The target is nucleoside diphosphate kinase.

Target sequence: MERTYVMVKPDGVARGLIGEVVSRLEKKGLTLVGAKLMRIDEALATQHYAEHVGKAFFPDLLAFITSGPVFAMVWEGDEAVAMARLMMGKTNPLEAEQGTIRGDFAVHMNRNVIHGSDSAESAKREIGLFFNDAELLSYEKAIDVWL

Starting minibinder sequence: MTYLEYIEFILSQLKSPAEVRFFWYESLLDTKELVRDEIPDPEEALKIVDEKFDEYDKELAKLKTAEDMKKLTVEKVGKIYEELKEKYGTDLNQ

Structure prediction before any mutation:
């Protein structure tokens, strides 16, 4: 069973979107195995965004991610990395179709709202950065018994 | 509306260099996701995007006004999309 890191960023928390994100990931069939509301300090943000240190935008990114609490999560399931990104991956700004604009947030705002690991390697690194082993739990969902 | 037209619309609402620099980072994220969605075996294309954004980020760092940063953003995102279209046949500016 694969695990991935997902995070509701400070703007998503401020907009009250935690419940929406959790609901969508559960409906994809993923199992929540760790969750916490936390503030990312500069040291942790620098580790998480290490590849961007030195970039023109990095100070602005750092100010953003440390500006308020985040909701950090670990999700588990078959292809959890790909499944979580699929939920987030409305990358066409307008979904190309007029009907998808109505209930959805702007693609930029949704991506800004939510972070998900881009690979299994990244997921392992990010889970280790944000969670210790005691914060990660195992349990059986009722739906798994039916399948 | 094309993706570049969308970028121009969002940029028109931004006032400060900090807002434009942050949007520049967001356009990197969006571009990588579009590559993953539209280009089969996207690893080479993702590397190209990372390298081009890194190169153009150094140009952005020299600018002082939001307006100059906006112009650079539209120009350079457009160039990345044209290069990917030429190399992979994929038009990300949809």
């Amino acid at each position: 069973m694969e695990r991935t890191y997902v995070m509701v960023k400070p703007d998503g928390v401020a907009r009250g979107l935690i419940g929406e994100v959790v609901s969508r990931l559960e409906k994809k069939g993923l199992t929540l195995v760790g969750a916490k509301l936390m503030r990312i300090d500069e040291a942790l943000a620098t580790q998480h965004y290490a590849e961007h240190v030195g970039k023109a935008f990095f100070p602005d990114l750092l100010a953003f991610i440390t500006s308020g609490p985040v909701f950090a999560m670990v999700w588990e399931g078959d292809e959890a990395v790909a499944m979580a990104r699929l939920m987030m991956g409305k990358t066409n700004p307008l979904e190309a179709e007029q009907g998808t604009i109505r209930g959805d947030f702007a693609v930029h705002m949704n991506r800004n709202v939510i972070h998900g690991s881009d690979s299994a390697e990244s997921a392992k690194r990010e889970i280790g950065l944000f969670f210790n082993d005691a914060e990660l739990l195992s349990y059986e969902k009722a739906i798994d018994v039916w399948l | 509306m094309t993706y570049l037209e969308y970028i121009e619309f969002i940029l028109s609402q931004l006032k400060s260099p900090a807002e434009v620099r942050f949007f520049w980072y967001e356009s990197l994220l969006d571009t990588k996701e579009l590559v993953r969605d539209e280009i089969p075996d996207p690893e080479e294309a993702l590397k190209i995007v990372d390298e081009k954004f890194d190169e153009y980020d150094k140009e952005l760092a020299k600018l002082k006004t939001a307006e100059d940063m906006k112009k650079l953003t539209v120009e350079k995102v457009g160039k990345i999309y044209e290069e990917l279209k030429e190399k992979y046949g994929t038009d990300l500016n949809q």

All structures here are computed rather than measured, so every effect on binding is a prediction.

## Variant 1: Y3K

The predicted outcome of Y3K is no real change in binding. In binder helix 1, Tyr3 rests against target Pro93, whereas Lys3 forms a salt bridge with target Glu95. The pose shifts, costing binder Glu26 its hydrogen bond to target Asn112 and binder Glu33 its salt bridge with target Arg85. Gains and losses may cancel, and the starting design remains the incumbent.

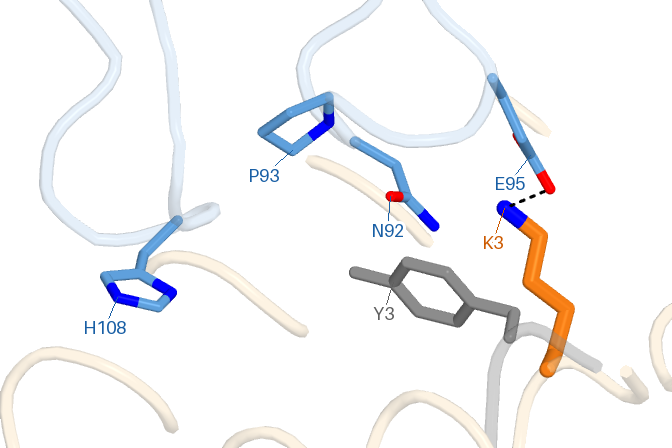
Y3K, with the old side chain in gray, the new one in orange, and target Asn92, Pro93, Glu95 and His108 in blue. Here and below, any dashes link polar atoms that lie close in one sampled model; the discussion ignores those that don't recur across predictions.

## Variant 2: Y3L+E33W+D57V

In the model, Y3L+E33W+D57V renders the binder far less sticky toward the target. No reliable pose emerges. Hydrophobic side chains replace Glu33, which pairs with target Arg85, and Asp57, which hydrogen-bonds to the backbone of target Ala56. Either loss could matter, but the substitutions cannot be judged separately here.

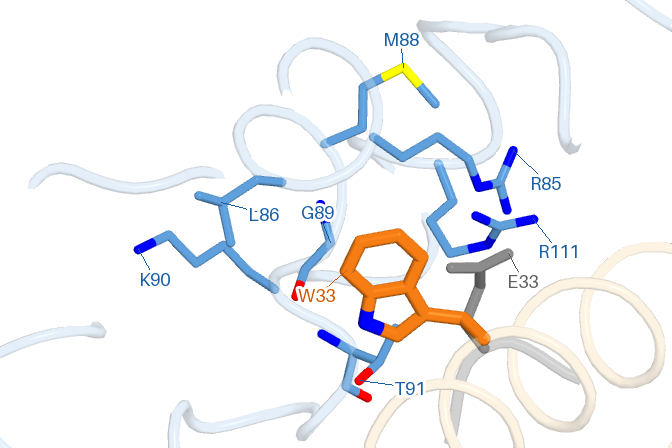
E33W laid onto the incumbent's pose, near target Arg85, Lys90 and Thr91.

## Variant 3: F22W

Variant F22W, modelled against the target, shows a large loss in affinity. Phe22, in binder helix 2, nestles against target Leu61, Phe64 and Asn112. With tryptophan there, the binder cannot be placed with confidence, which suggests that the larger ring does not fit this mostly hydrophobic patch.

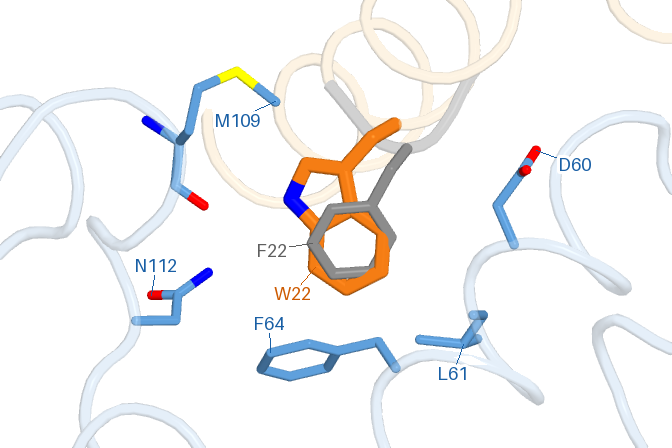
F22W beside target Leu61, Phe64 and Asn112.

## Variant 4: F22G+E26Y+R36E

Taken as a whole, F22G+E26Y+R36E is predicted to bind far less tightly than the incumbent. Helix 2 gives up the Phe22 ring, the Glu26 hydrogen bond to target Asn112 and the Arg36 salt bridge with target Asp118. Glycine could leave a cavity and loosen the helix, but with an uncertain pose and combined substitutions, the cause stays open.

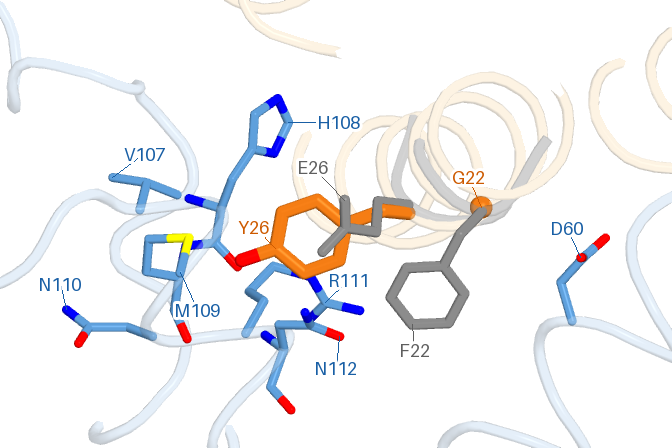
E26Y and F22G laid onto the incumbent's pose, near target Met109, Asn110 and Asn112.

## Variant 5: D30Q

The computed outcome of D30Q is essentially unchanged binding. Asp30, in helix 2, hydrogen-bonds to target His108 and pairs with target Arg111. The longer, neutral Gln30 instead lies against target Asn92 and bonds to its backbone. The trade appears even, and the incumbent stays.

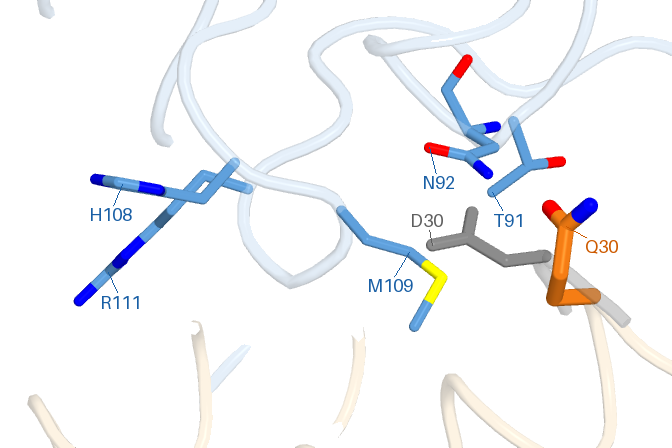
D30Q among target Asn92, His108 and Arg111.

## Variant 6: D57S

As modelled, D57S makes the binder much less sticky toward the target. Asp57, in helix 3, sits against target Lys55, Ala56 and Phe57 and hydrogen-bonds to the Ala56 backbone. The serine variant has no dependable pose. Shorter and uncharged, serine probably cannot reproduce the carboxylate's hold on that backbone.

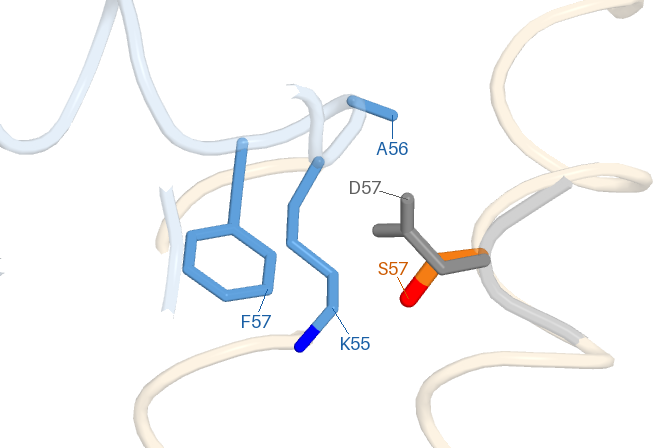
D57S laid onto the incumbent's pose, beside target Lys55, Ala56 and Phe57.

## Variant 7: F22L+E26Y+D30Q

Variant F22L+E26Y+D30Q, assessed against the target, shows a predicted gain in affinity. Leu22 keeps the hydrophobic contact with target Leu61 and Phe64 and exchanges Asn112 for Asn110. Tyr26 also leaves target Asn112, hydrogen-bonding to Lys9 and lying against Met109 and Asn110. Gln30 bonds to the backbone of target Asn92 and touches Met109.

The pose shifts, and binder Glu19 and Phe23 gain backbone hydrogen bonds to target Asn110. Target Arg85 loses its salt bridge with binder Glu33 but also escapes the like charge of binder Arg36. Since D30Q alone changes little, the gain probably involves the other substitutions or the combination. All three carry forward in the new incumbent.

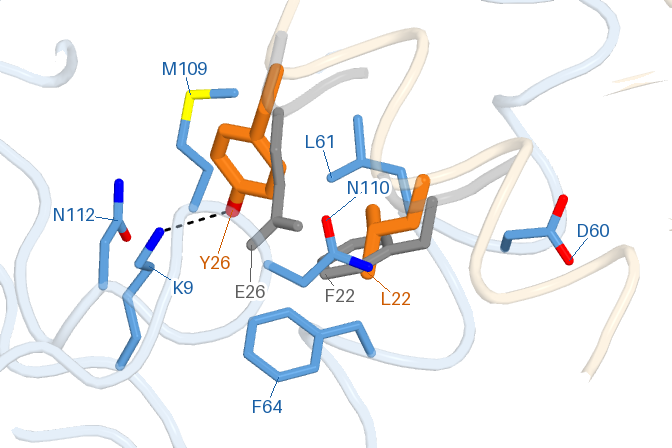
F22L and E26Y with target Lys9, Leu61, Phe64, Met109 and Asn110.

## Variant 8: Q30F

Taken alone, Q30F is expected to bind less tightly than the incumbent. Phe30 touches target Thr91, Asn92 and Met109 but cannot make the glutamine's hydrogen bond to the Asn92 backbone. Added packing seems a poor substitute for a polar partner here, so Gln30 stays.

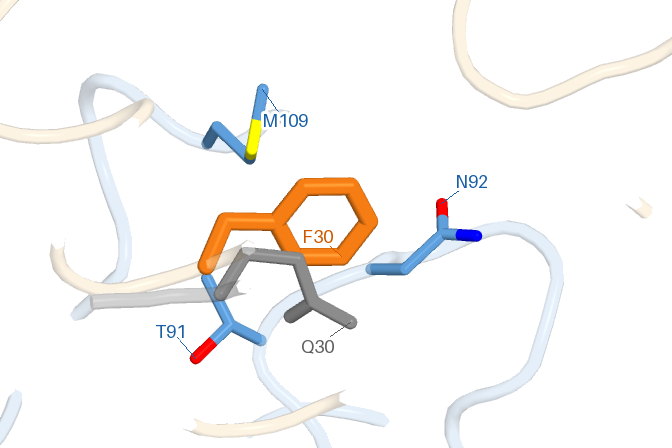
Q30F against target Thr91, Asn92 and Met109.

## Variant 9: R21K+L22Y+E33S

The predicted outcome of R21K+L22Y+E33S is a large loss of binding. Lys21 preserves the salt bridge with target Asp60, Tyr22 still meets target Leu61 and Phe64, and Ser33 bonds to target Thr91 while losing touch with Lys90. Elsewhere, the hydrogen bonds to target Asn110 and Lys9 disappear. The bulkier Tyr22 may disturb them, although it is not tested alone.

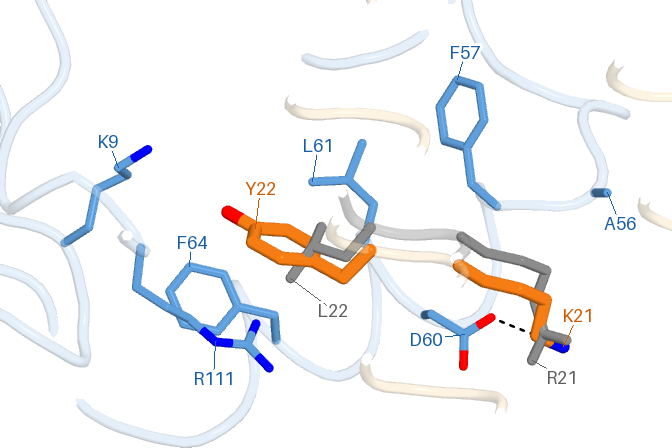
L22Y and R21K near target Phe57, Asp60, Leu61 and Phe64.

## Variant 10: A18K+F23Y+Q30E

In the prediction, A18K+F23Y+Q30E leaves the binder less sticky toward the target. Lys18 makes fuller contact with target Asp60, but Tyr23 loses the phenylalanine's hold on target Met109 and Asn110. Glu30 meets target Thr91 in place of Asn92 and Met109, and binder Tyr26 no longer bonds to target Lys9. These losses plausibly outweigh the new contacts.

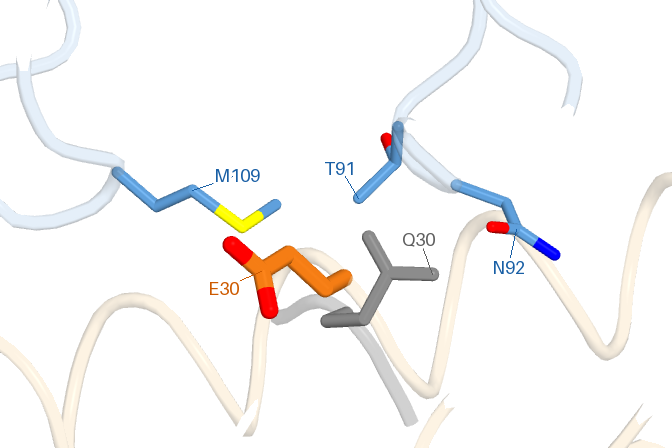
Q30E beside target Thr91, Asn92 and Met109.

## Variant 11: D37Y

Variant D37Y, computed against the target, shows a loss in affinity. Asp37, in helix 2, forms a salt bridge with target Lys90, whereas Tyr37 only leans on that lysine. The missing charge pair is the likely cost.

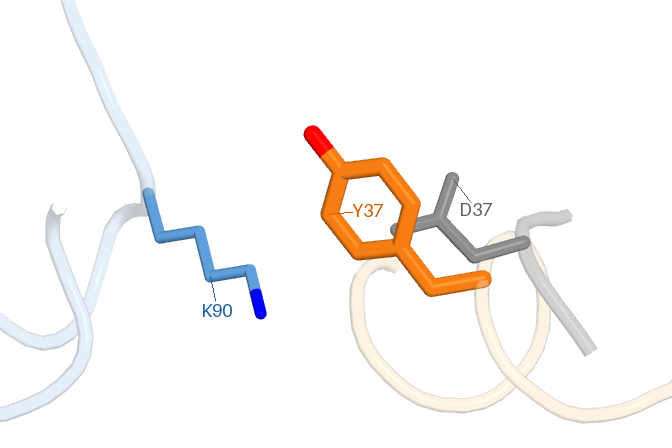
D37Y next to target Lys90.

## Variant 12: Y6L+Q30L+D57Y

Taken together, Y6L+Q30L+D57Y is predicted to bind much less tightly than the incumbent. Leu6 moves from target Met109 to Pro93 and Leu94, while Leu30 loses the hydrogen bond to target Asn92. Tyr57 bonds to target Asp60 instead of the Ala56 backbone. The pose shifts, and binder Arg21 no longer rests on target Phe57 and Asp60. No single substitution can be blamed.

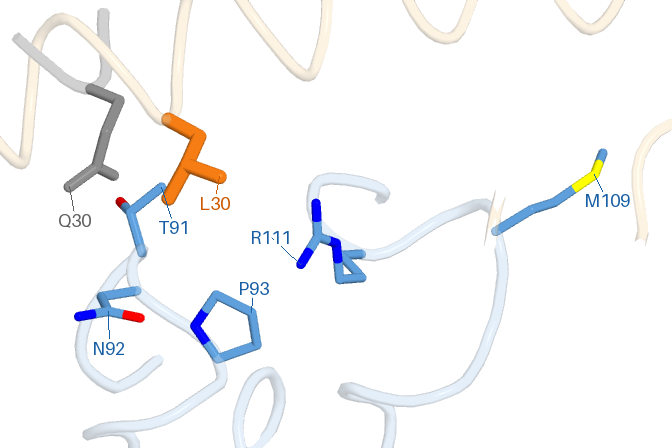
Q30L among target Thr91, Asn92, Pro93 and Met109.

## Variant 13: Y6W

The modelled outcome of Y6W is a loss of binding. In helix 1, Trp6 keeps the tyrosine's contact with target Met109 and adds Asn92 and Leu94. The contacts do not explain the decline, and Tyr6 stays.

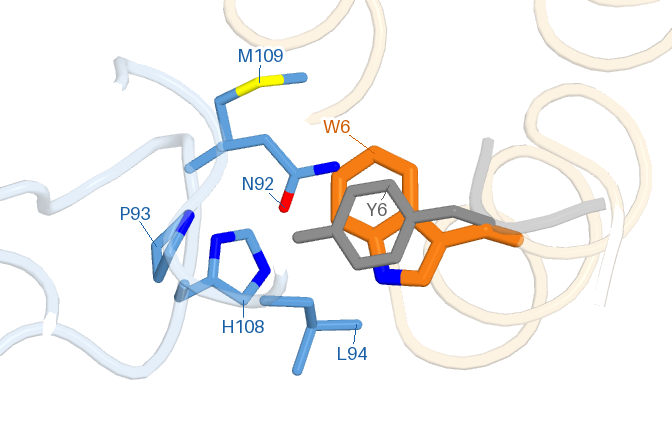
Y6W near target Asn92, Leu94 and Met109.

## Variant 14: Y3R

In the model, Y3R renders the binder stickier toward the target. The incumbent's Tyr3 only grazes target Asn92 and Met109, whereas Arg3 forms a salt bridge with target Glu95. Binder Ile10 also gains contact with target Leu94, while Gln30 stops resting on target Asn92.

Lysine makes the same bridge in variant 1 without a predicted gain, so charge pairing is not the whole explanation. Arginine's reach may help, or tyrosine may be easier to spare in the current pose. Y3R carries forward in the new incumbent.

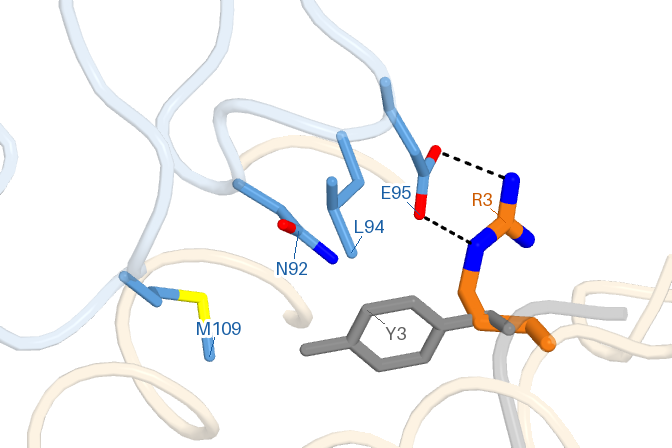
Y3R with target Asn92, Leu94, Glu95 and Met109.

## Variant 15: A61W

Variant A61W, modelled against the target, shows reduced affinity. Ala61, in helix 3, scarcely reaches target Ala56, while in the variant both Trp61 and binder Leu60 press against it. These added contacts offer no clear reason for the loss.

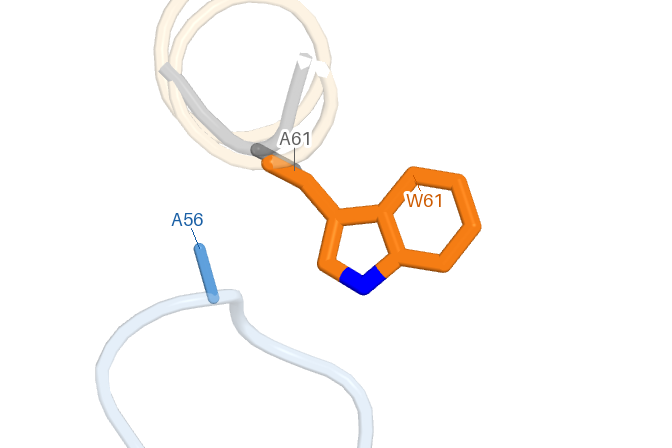
A61W beside target Ala56.

## Variant 16: L14Q+R21K+Y25L

Taken as a whole, L14Q+R21K+Y25L is expected to bind far less tightly than the incumbent. It yields no trustworthy pose. In the incumbent, loop residue Leu14 just brushes target Asn110, Arg21 pairs with target Asp60, and Tyr25 fits against target His52, Phe57 and Leu61. Removing that aromatic ring is a plausible cause, though its effect is not isolated.

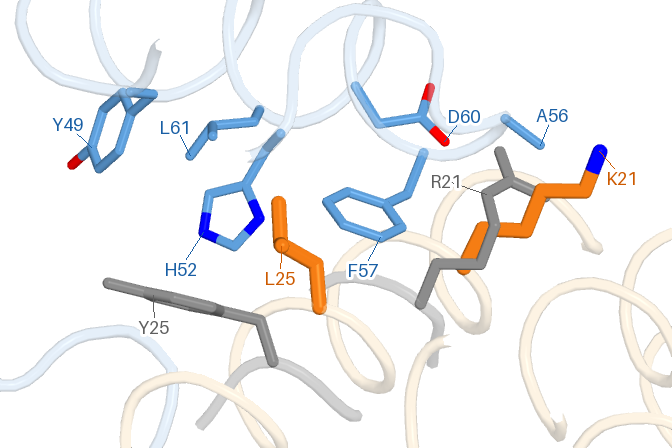
Y25L and R21K near target His52, Phe57, Asp60 and Leu61.

## The resulting design

The best design is variant 14, which carries Y3R+F22L+E26Y+D30Q relative to the start. It is predicted to bind far better than the starting design, and its interface is modelled with confidence.

Final sequence: MTRLEYIEFILSQLKSPAEVRLFWYYSLLQTKELVRDEIPDPEEALKIVDEKFDEYDKELAKLKTAEDMKKLTVEKVGKIYEELKEKYGTDLNQ

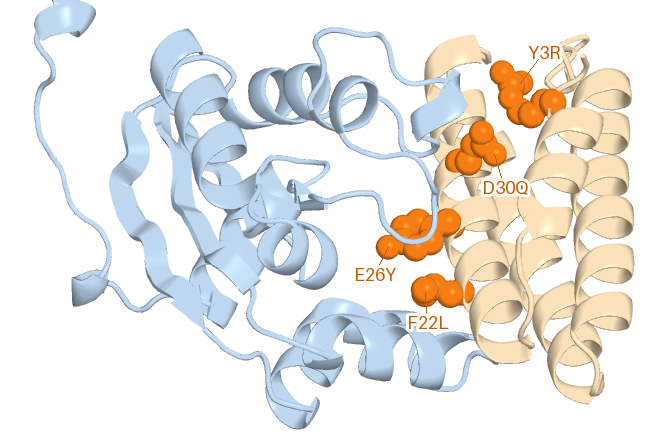
The whole final complex, with the target in pale blue, the binder in pale orange and the side chains that differ from the start as orange spheres.

## What the target wants

The predictions favor an interface centred on binder helix 2. Leu22 covers target Leu61 and Phe64, aromatic Tyr25 meets target His52, Phe57 and Leu61, and positively charged Arg21 pairs with target Asp60. Aromatic Phe23 and Tyr26 lie along the target loop at Met109 and Asn110, with Tyr26 also bonding to target Lys9.

Around this core, the models favor polar partners. In the final design, Arg3 and Gln30 both engage target Glu95, Glu33 bonds to target Thr91, and Asp54 pairs with target Lys55. Asp57 holds the backbone of target Ala56, and every variant that replaces it is predicted to bind far worse. Aspartate is also preferred to tyrosine at binder position 37.

The predictions disfavor tryptophan at binder positions 6, 22 and 61, and phenylalanine at 30. Glycine or tyrosine at 22 and leucine at 25 also look risky, though they appear only in combinations. Overall, the models favor a moderately sized hydrophobic residue at 22, aromatic neighbours and well-placed polar bonds over bulk that merely adds contact.